Changing a minibinder against bacterial inorganic pyrophosphatase

The surface of bacterial inorganic pyrophosphatase covered by this minibinder consisted mostly of loops, with adjoining strands and a short stretch of helix. It mixed aromatic and aliphatic side chains with positively charged ones.

Target sequence: MAPLPPEPVPDLALAADDPAAFWRAIDEIVNNSRLVIDRPAGSHHPKYRHVTYPLDYGYLADTASMDGGGIDVWRGRSGSTEPVAIACTVDLLKKDSEIKILLGCTPQEVETVLRFHNSSKYMKAIVVTRP

Starting binder, 81 residues: MTLKEILEKYIEILKKNPDSVTFKDLEAMLDIAEEIKSKNNDPELDALFDEVFDLIGDIAEEKADQNPERAAAIAMHHIQV

Folding the sequences together gives this model.
């Protein structure tokens, strides 16, 4: 069963003038960027070969994130590129935070991504699902 | 011991006798090194942290057939996706 998204803080959400605008911006960046899957589902981490990627993992070319590469994405087994959620990660060793866009993931696949990013005490994540 | 000296000692141990280093040893060193890194922002130590984590990961991968679950757990601390 997928974990519940964090509850919004009701009084703080009132600043948005169009609540769907964030997801339309996500749609725009996904639709206008080349998706690169460089870690296919079942592939091994290049250094830690007993670790496998549970879903397609990659990035959006010509975008930027904290590590200097493109915005990271996970893609569900369906192959759909429809944004359905984001994962917000905090890494206490690198001392950064990032978003990862979940494309076409089922609720079970969202849970798989969440578990992947919560696997140590120094990396934590939440998921915000698209309404 | 200074944080630098602790990390240098770990590197010495991991390089000198990697075959004698157990999963329990690797897990203990990893836990301490990660705690130090999470609480400190000294960029002089960054290269030492990278070397400690790389050596721990390399040794865990060499031993992974003995206990794949423990090797994978060690690796998950450093996976950047």
């Amino acid at each position: 069963m997928a974990p519940l998204p964090p509850e919004p803080v009701p009084d703080l959400a009132l600043a948005a003038d169009d609540p769907a605008a964030f997801w339309r911006a996500i749609d725009e960046i996904v639709n206008n960027s080349r998706l690169v899957i460089d870690r296919p589902a079942g592939s091994h981490h290049p250094k830690y070969r007993h670790v496998t990627y549970p879903l397609d993992y990659g990035y959006l070319a010509d975008t930027a994130s904290m590590d200097g590469g493109g915005i990271d994405v996970w893609r569900g087994r369906s192959g759909s590129t429809e944004p359905v959620a984001i994962a917000c990660t905090v890494d206490l060793l690198k001392k950064d935070s990032e978003i990862k866009i979940l494309l076409g993931c089922t609720p079970q696949e969202v849970e798989t991504v969440l578990r992947f990013h919560n696997s140590s005490k120094y990396m934590k994540a939440i998921v915000v699902t698209r309404p | 011991m200074t944080l630098k000296e602790i990390l240098e000692k770990y590197i010495e141990i991991l390089k000198k006798n990697p075959d004698s280093v157990t999963f329990k040893d690797l897990e203990a060193m990893l836990d301490i090194a990660e705690e130090i890194k999470s609480k400190n922002n000294d960029p002089e130590l960054d290269a030492l942290f990278d070397e400690v984590f790389d050596l721990i990961g390399d040794i865990a991968e060499e031993k992974a057939d003995q206990n794949p679950e423990r090797a994978a757990a060690i690796a998950m601390h450093h996976i950047q996706v």

At the start, binder helix 2 and the following loop lay against target Leu93, Lys95 and Tyr122. Helices 3 and 4 met the target loop from His45 to Val51, and the binder's C-terminus reached target Tyr57, Lys100, Phe116 and His117. All complexes here were modeled, and all binding outcomes were predicted from them rather than measured. Each mutant carried one change to the parent, meaning the best binder up to that point.

1. The Ala72Pro mutant was predicted to perform worse against the target than the parent. Ala72, in helix 4, had only grazed target His50 and Val51, and with proline the binder could not be placed reliably. Proline lacks the amide hydrogen used in helical hydrogen bonds, so it may have distorted the helix.

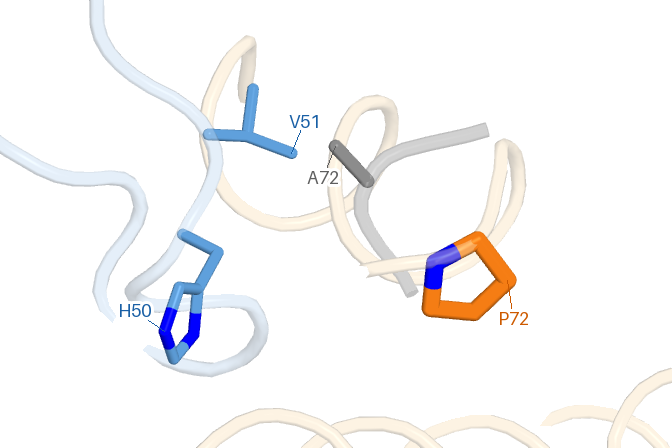
Ala72Pro laid onto the parent's pose, with the old side chain gray, the new one orange, and target His50 and Val51 blue. The close-ups each come from a single predicted structure, whose polar contacts are dashed; the text counts only contacts that most of the models share.

2. The binder with Glu61Met was expected to bind less avidly than the parent. Glu61, in helix 3, had rested against target Arg49, whereas the mutant had no dependable binding position. Removing a polar, acidic group beside this basic loop was a plausible cause.

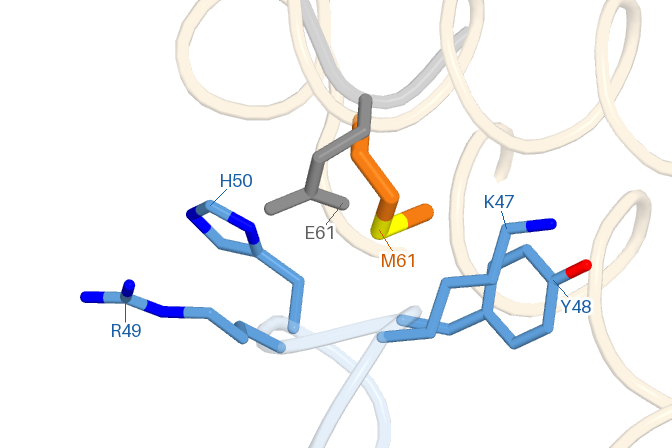
Glu61Met with target Lys47, Tyr48, Arg49 and His50.

3. Carrying Asn41Phe, the binder roughly matched the parent in predicted binding. In the loop after helix 2, phenylalanine kept asparagine's packing against target Lys95 but not its hydrogen bond, and binder Asn40 lost its backbone bond to that lysine. These bonds appeared dispensable, but the change was not kept.

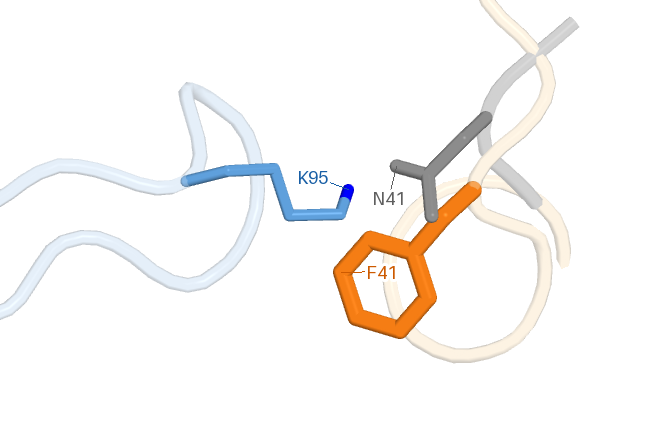
Asn41Phe with target Lys95.

4. Val81Ser, placed in the parent, seemed highly favorable to modeled binding. The terminal valine had packed against target Tyr57, Lys100, Phe116 and His117, with a backbone hydrogen bond to Tyr57. Serine instead hydrogen-bonded to target Lys94, and the binder shifted. Binder Leu30 now met target Leu93 and Tyr122, and binder Asp31 made a backbone bond to that tyrosine, while binder Ser38, Asn40 and Asn41 lost contacts. The gain may have come as much from this reseating as from the small polar side chain itself. This mutant became the parent.

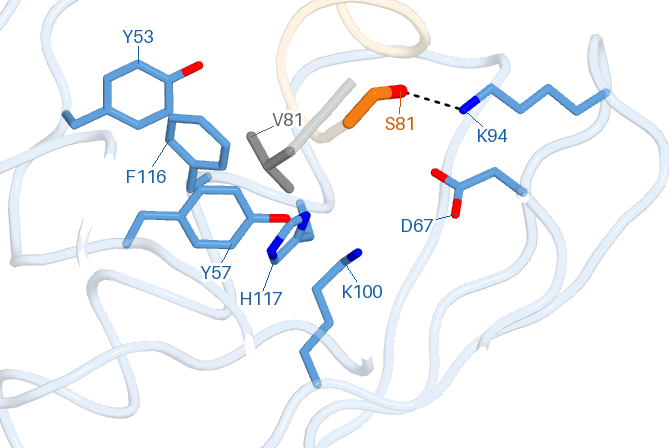
Val81Ser with target residues including Tyr57, Lys94, Lys100, Phe116 and His117.

5. With Asn41Leu, the binder's predicted affinity fell. Leucine replaced the hydrogen bond to target Lys95 with packing, and the binder moved. Its Leu30 and Asp31 lost contacts with target Tyr122, which met binder Glu35 and Ser38 instead. That rearrangement probably mattered more than the missing bond.

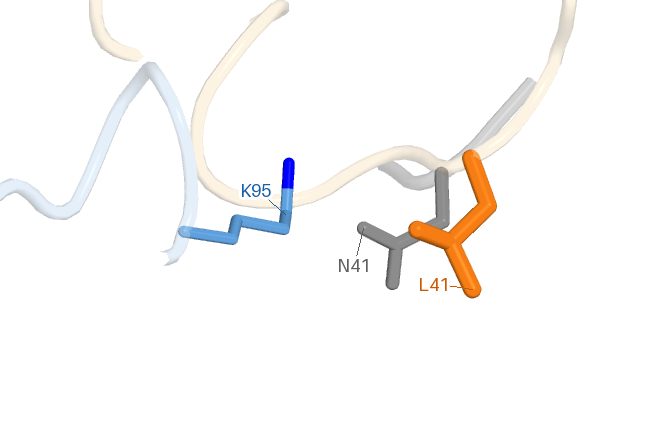
Asn41Leu with target Lys95, the parent laid onto the new pose.

6. Computationally, the binder carrying Glu27Gln bound unfavorably compared with the parent. Glu27, in helix 2, had only brushed target Tyr122, and glutamine made no lasting contact. Binder Leu30 lost its packing, and binder Asp31 its salt bridge to target Lys121, suggesting that the negative charge helped position the helix indirectly.

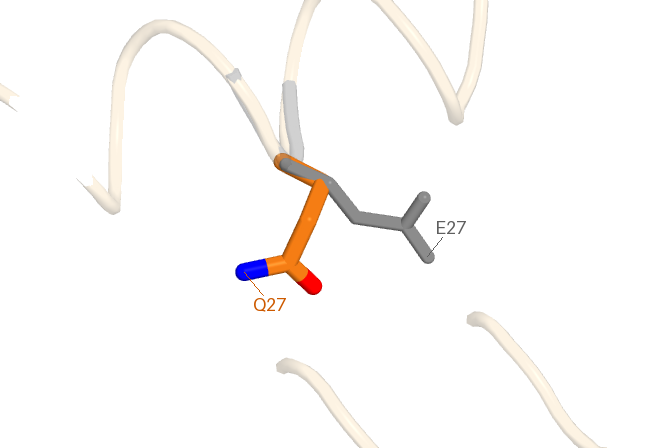
Glu27Gln with the parent laid onto the new pose and no target residue near enough to draw.

7. Against the target, the Asn41Asp mutant performed on par with the parent in the predictions. Aspartate lost the hydrogen bond to target Lys95 and, despite its complementary charge, formed no stable contact. That bond again appeared to matter little, and the parent was retained.

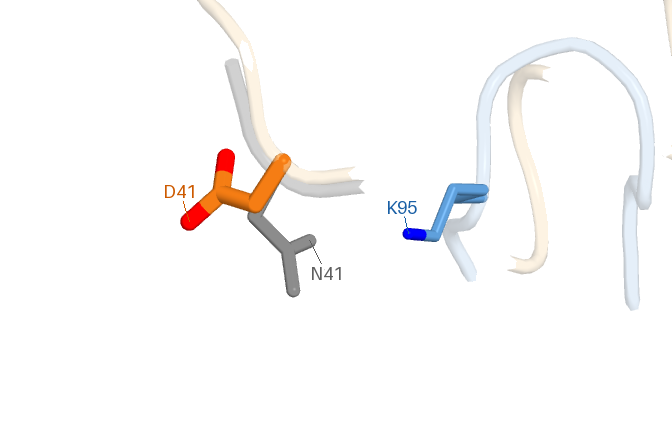
Asn41Asp with target Lys95.

8. The Ile79Phe binder was expected to hold the target less avidly than the parent. Ile79, in helix 4, had nestled among target Tyr48, Val51, Tyr53 and Phe116. Phenylalanine kept the backbone bond to Tyr53 but traded packing on Tyr48 and Tyr53 for target His45, and binder Gln80 switched a hydrogen bond from target Lys100 to His117. The ring may have been too bulky for this site.

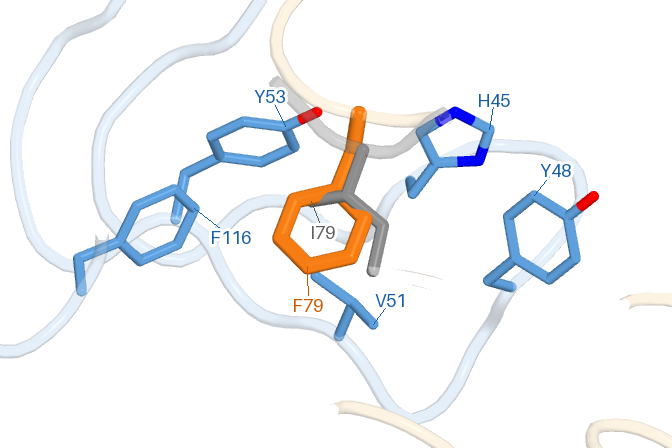
Ile79Phe with target His45, Tyr48, Val51, Tyr53 and Phe116.

9. The binder carrying Gly57Pro underperformed the parent in modeled binding. Proline packed against target Tyr48, which glycine had scarcely reached, but the binder shifted and its Leu30 and Asp31 lost contacts with target Tyr122. New contacts with target His50 did not make up the difference, perhaps because proline strained helix 3.

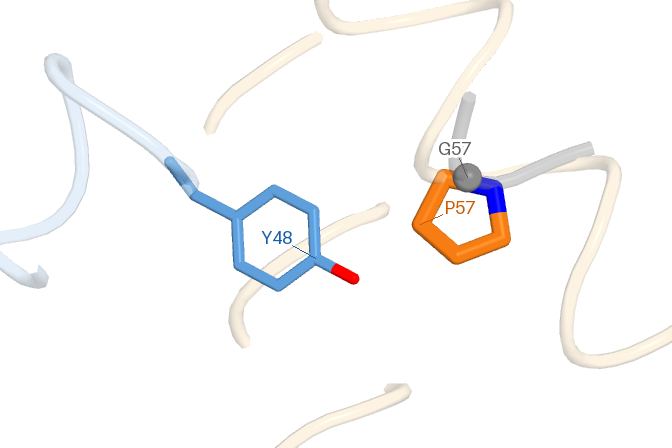
Gly57Pro with target Tyr48, the parent laid onto the new pose.

10. Met76Lys appeared unfavorable to predicted binding. From helix 4, methionine had lain against target Phe116, Ser120 and Met123, whereas lysine merely skimmed target Ser119. Binder Leu30 and Asp31 also lost contacts. A charged side chain was probably a poor match for this largely nonpolar patch.

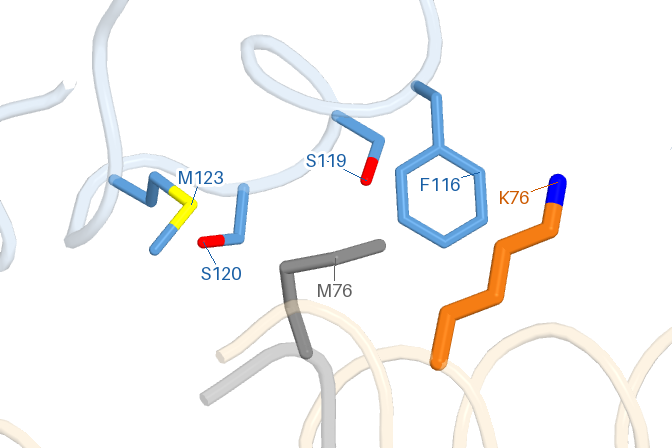
Met76Lys with target Phe116, Ser119, Ser120 and Met123.

11. When the binder carried Lys37Glu, its predicted affinity fell sharply. Lys37, in helix 2, had packed against target Leu93 and Lys95, hydrogen-bonding to the backbone of the former and through its own backbone to the latter. No convincing complex emerged with glutamate, which is shorter and normally cannot donate a side-chain hydrogen bond. The change likely removed an anchor.

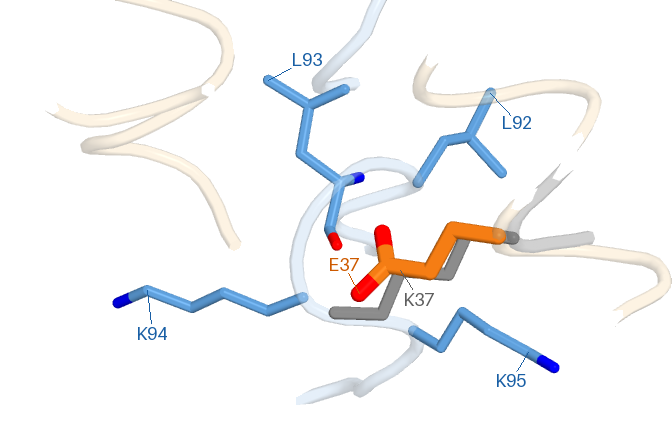
Lys37Glu laid onto the parent's pose, with target Leu92, Leu93, Lys94 and Lys95.

12. The Ile79Val mutant was computed to perform better against the target than the parent. Valine kept the packing on target Tyr48 and Val51 and the backbone bond to target Tyr53, and exchanged packing on Tyr53 and Phe116 for target His45. Phenylalanine had also reached His45, so compact size seemed a better explanation than that contact alone. The change was carried forward with Val81Ser.

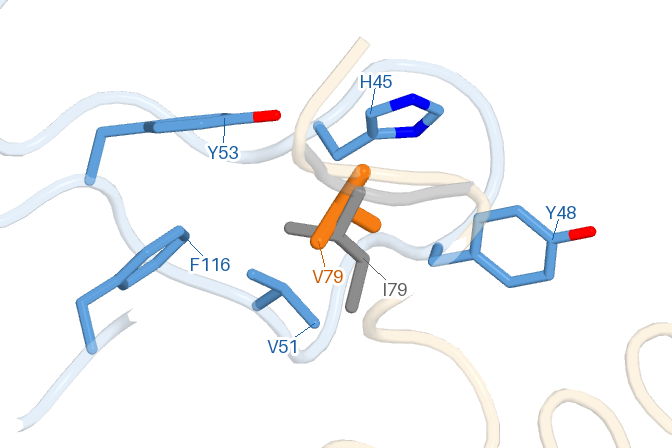
Ile79Val with target His45, Tyr48, Val51, Tyr53 and Phe116.

13. Against the target, the Gly57Leu mutant fared worse than the parent in the predictions. Leucine packed against target Tyr48, and binder Glu61 gained a salt bridge to target Arg49, but binder Leu30 and Asp31 lost contacts with target Tyr122. As with proline, filling the space beside glycine seemed to unseat helix 2.

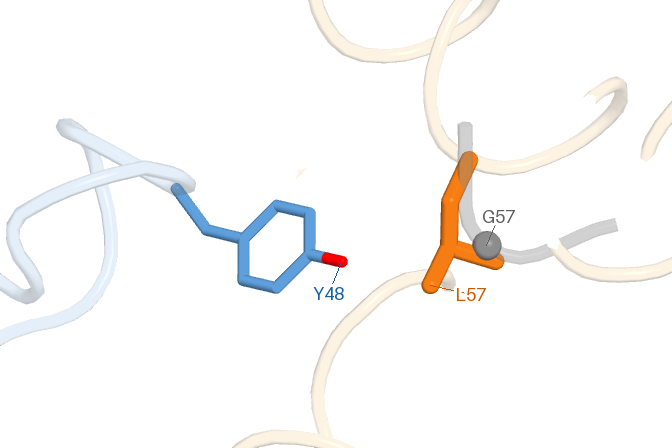
Gly57Leu with target Tyr48.

14. The binder with Glu61Asn was expected to bind far less avidly than the parent. The shorter side chain still touched target Tyr48 and hydrogen-bonded to target His50, but its bond to the target backbone moved from Arg49 to Lys47. These modest local differences hardly explained so large a drop. Binder Leu30 and Asp31 also lost contacts with target Tyr122, which may have mattered more.

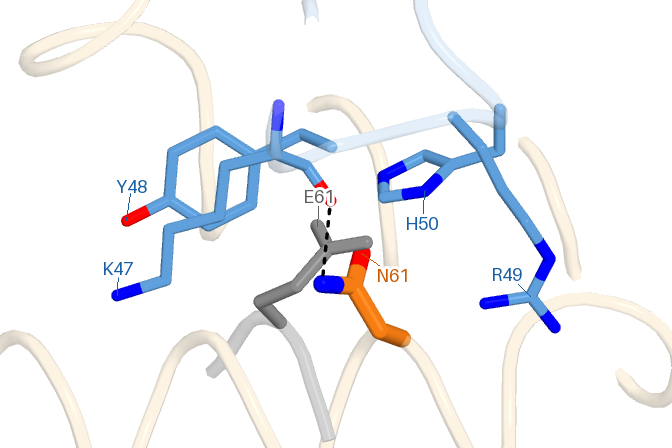
Glu61Asn with target Lys47, Tyr48, Arg49 and His50.

15. Carrying Ala72Ser, the binder about equaled the parent in computed binding. Both residues made a backbone hydrogen bond to target His50, and the hydroxyl added no contact. Unlike proline, serine apparently left the helix undisturbed. The parent stayed as it was.

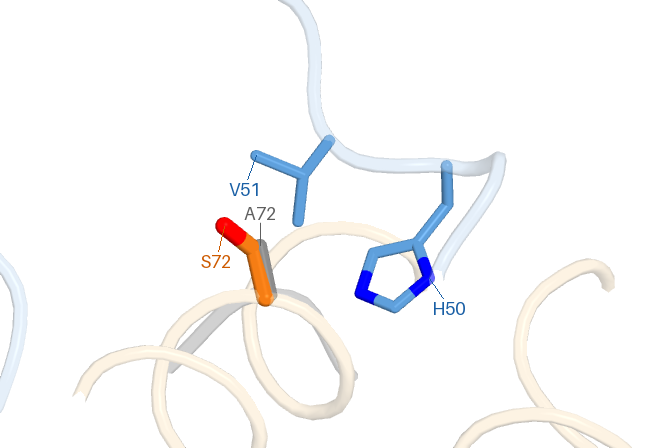
Ala72Ser with target His50 and Val51.

16. Gln80Val, placed in the parent, seemed favorable to predicted binding. This tail residue kept its backbone bonds to target Tyr57 and Lys100 and its packing on target Met123. Valine gave up glutamine's side-chain bond to Lys100 but added packing against target Tyr57, Phe116 and His117. Covering these rings with a nonpolar group was probably worth more than the lost bond, and this mutant became the parent.

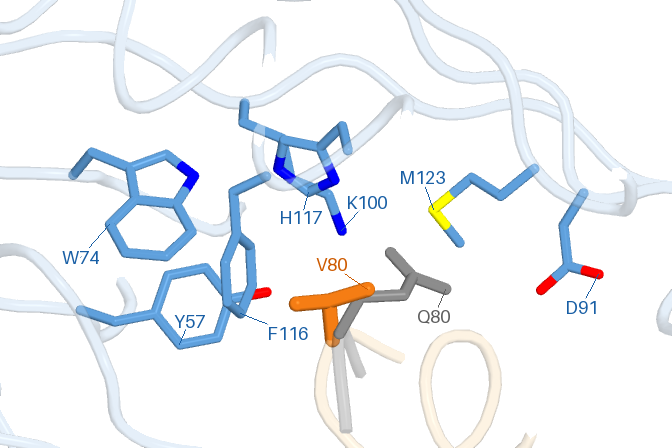
Gln80Val with target residues including Tyr57, Lys100, Phe116, His117 and Met123.

17. When Glu61Asn was tried in this new parent, predicted affinity held about steady. As before, asparagine bonded to the backbone of target Lys47 instead of Arg49. Binder Ala71 and Ala72 gained contacts with target His50, while binder Asp65 lost its bond there and binder Lys37 its packing on target Leu93. This time binder Leu30 and Asp31 kept their contacts, which may explain the milder result. The change was not kept.

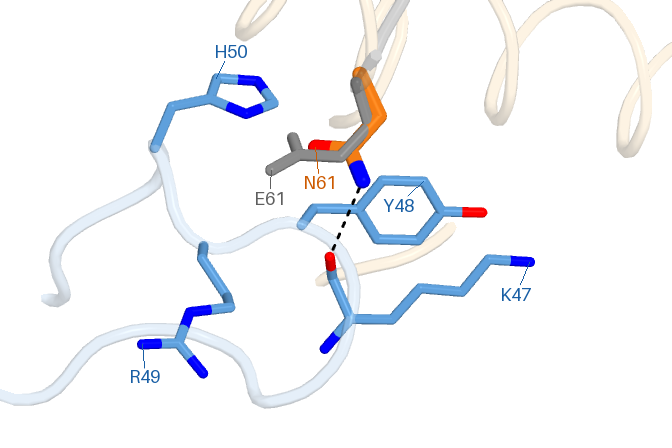
Glu61Asn with target Lys47, Tyr48, Arg49 and His50.

18. Computationally, the binder carrying Asp31Tyr bound very unfavorably compared with the parent. Asp31 had tied helix 2 to the target through a salt bridge with Lys121 and hydrogen bonds with Tyr122. The new tyrosine only grazed target Leu92, and binder Leu30 and Glu34 came away from target Tyr122. New salt bridges from binder Glu27 and Glu35 did not compensate, suggesting that a short acid suited this position much better than a large neutral ring.

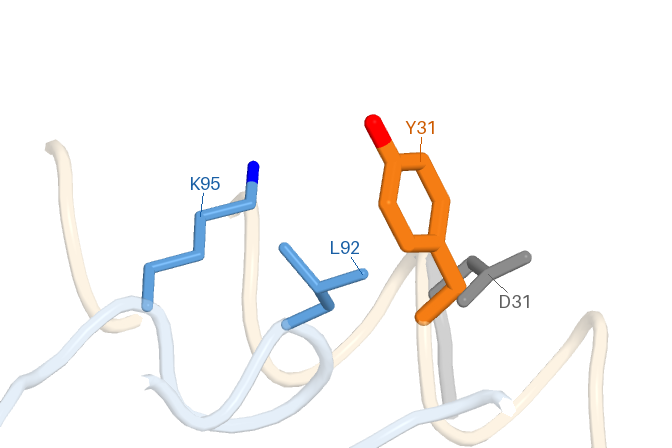
Asp31Tyr with target Leu92 and Lys95, the parent laid onto the new pose.

The best design overall was Ile79Val/Gln80Val/Val81Ser. It was predicted to bind far better than the starting binder, and its interface was modeled with confidence.

Final sequence: MTLKEILEKYIEILKKNPDSVTFKDLEAMLDIAEEIKSKNNDPELDALFDEVFDLIGDIAEEKADQNPERAAAIAMHHVVS

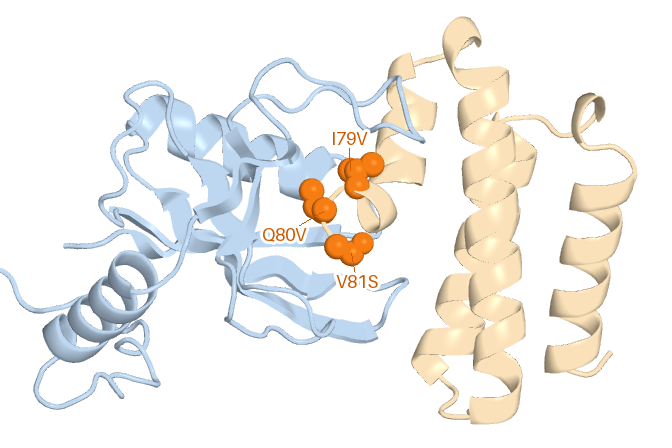
The final complex, with the target pale blue, the binder pale orange and the Ile79Val/Gln80Val/Val81Ser side chains as orange spheres.

For this target, the predictions favored compact side chains at the binder's C-terminus: valine at 79 against target His45, Tyr48 and Val51, valine at 80 against target Tyr57, Phe116 and His117, and serine at 81 beside target Lys94. Nearby, they favored nonpolar binder Met76 over target Phe116 and Met123. On helix 2, they favored Lys37 reaching the backbone of target Leu93, acidic binder Asp31 engaging target Lys121 and Tyr122, and a pose that kept binder Leu30 packed on that tyrosine. Glutamate was the safest choice at binder position 61, where tolerance of asparagine depended on the parent.

The predictions disfavored proline at binder positions 57 and 72, added bulk at 57 or 79, lysine at 76, charge reversal at 37, leucine at 41, methionine at 61, and loss of the acids at 27 and 31. Added local packing did not improve predicted binding when it came at the expense of the Leu30 and Asp31 contacts on binder helix 2.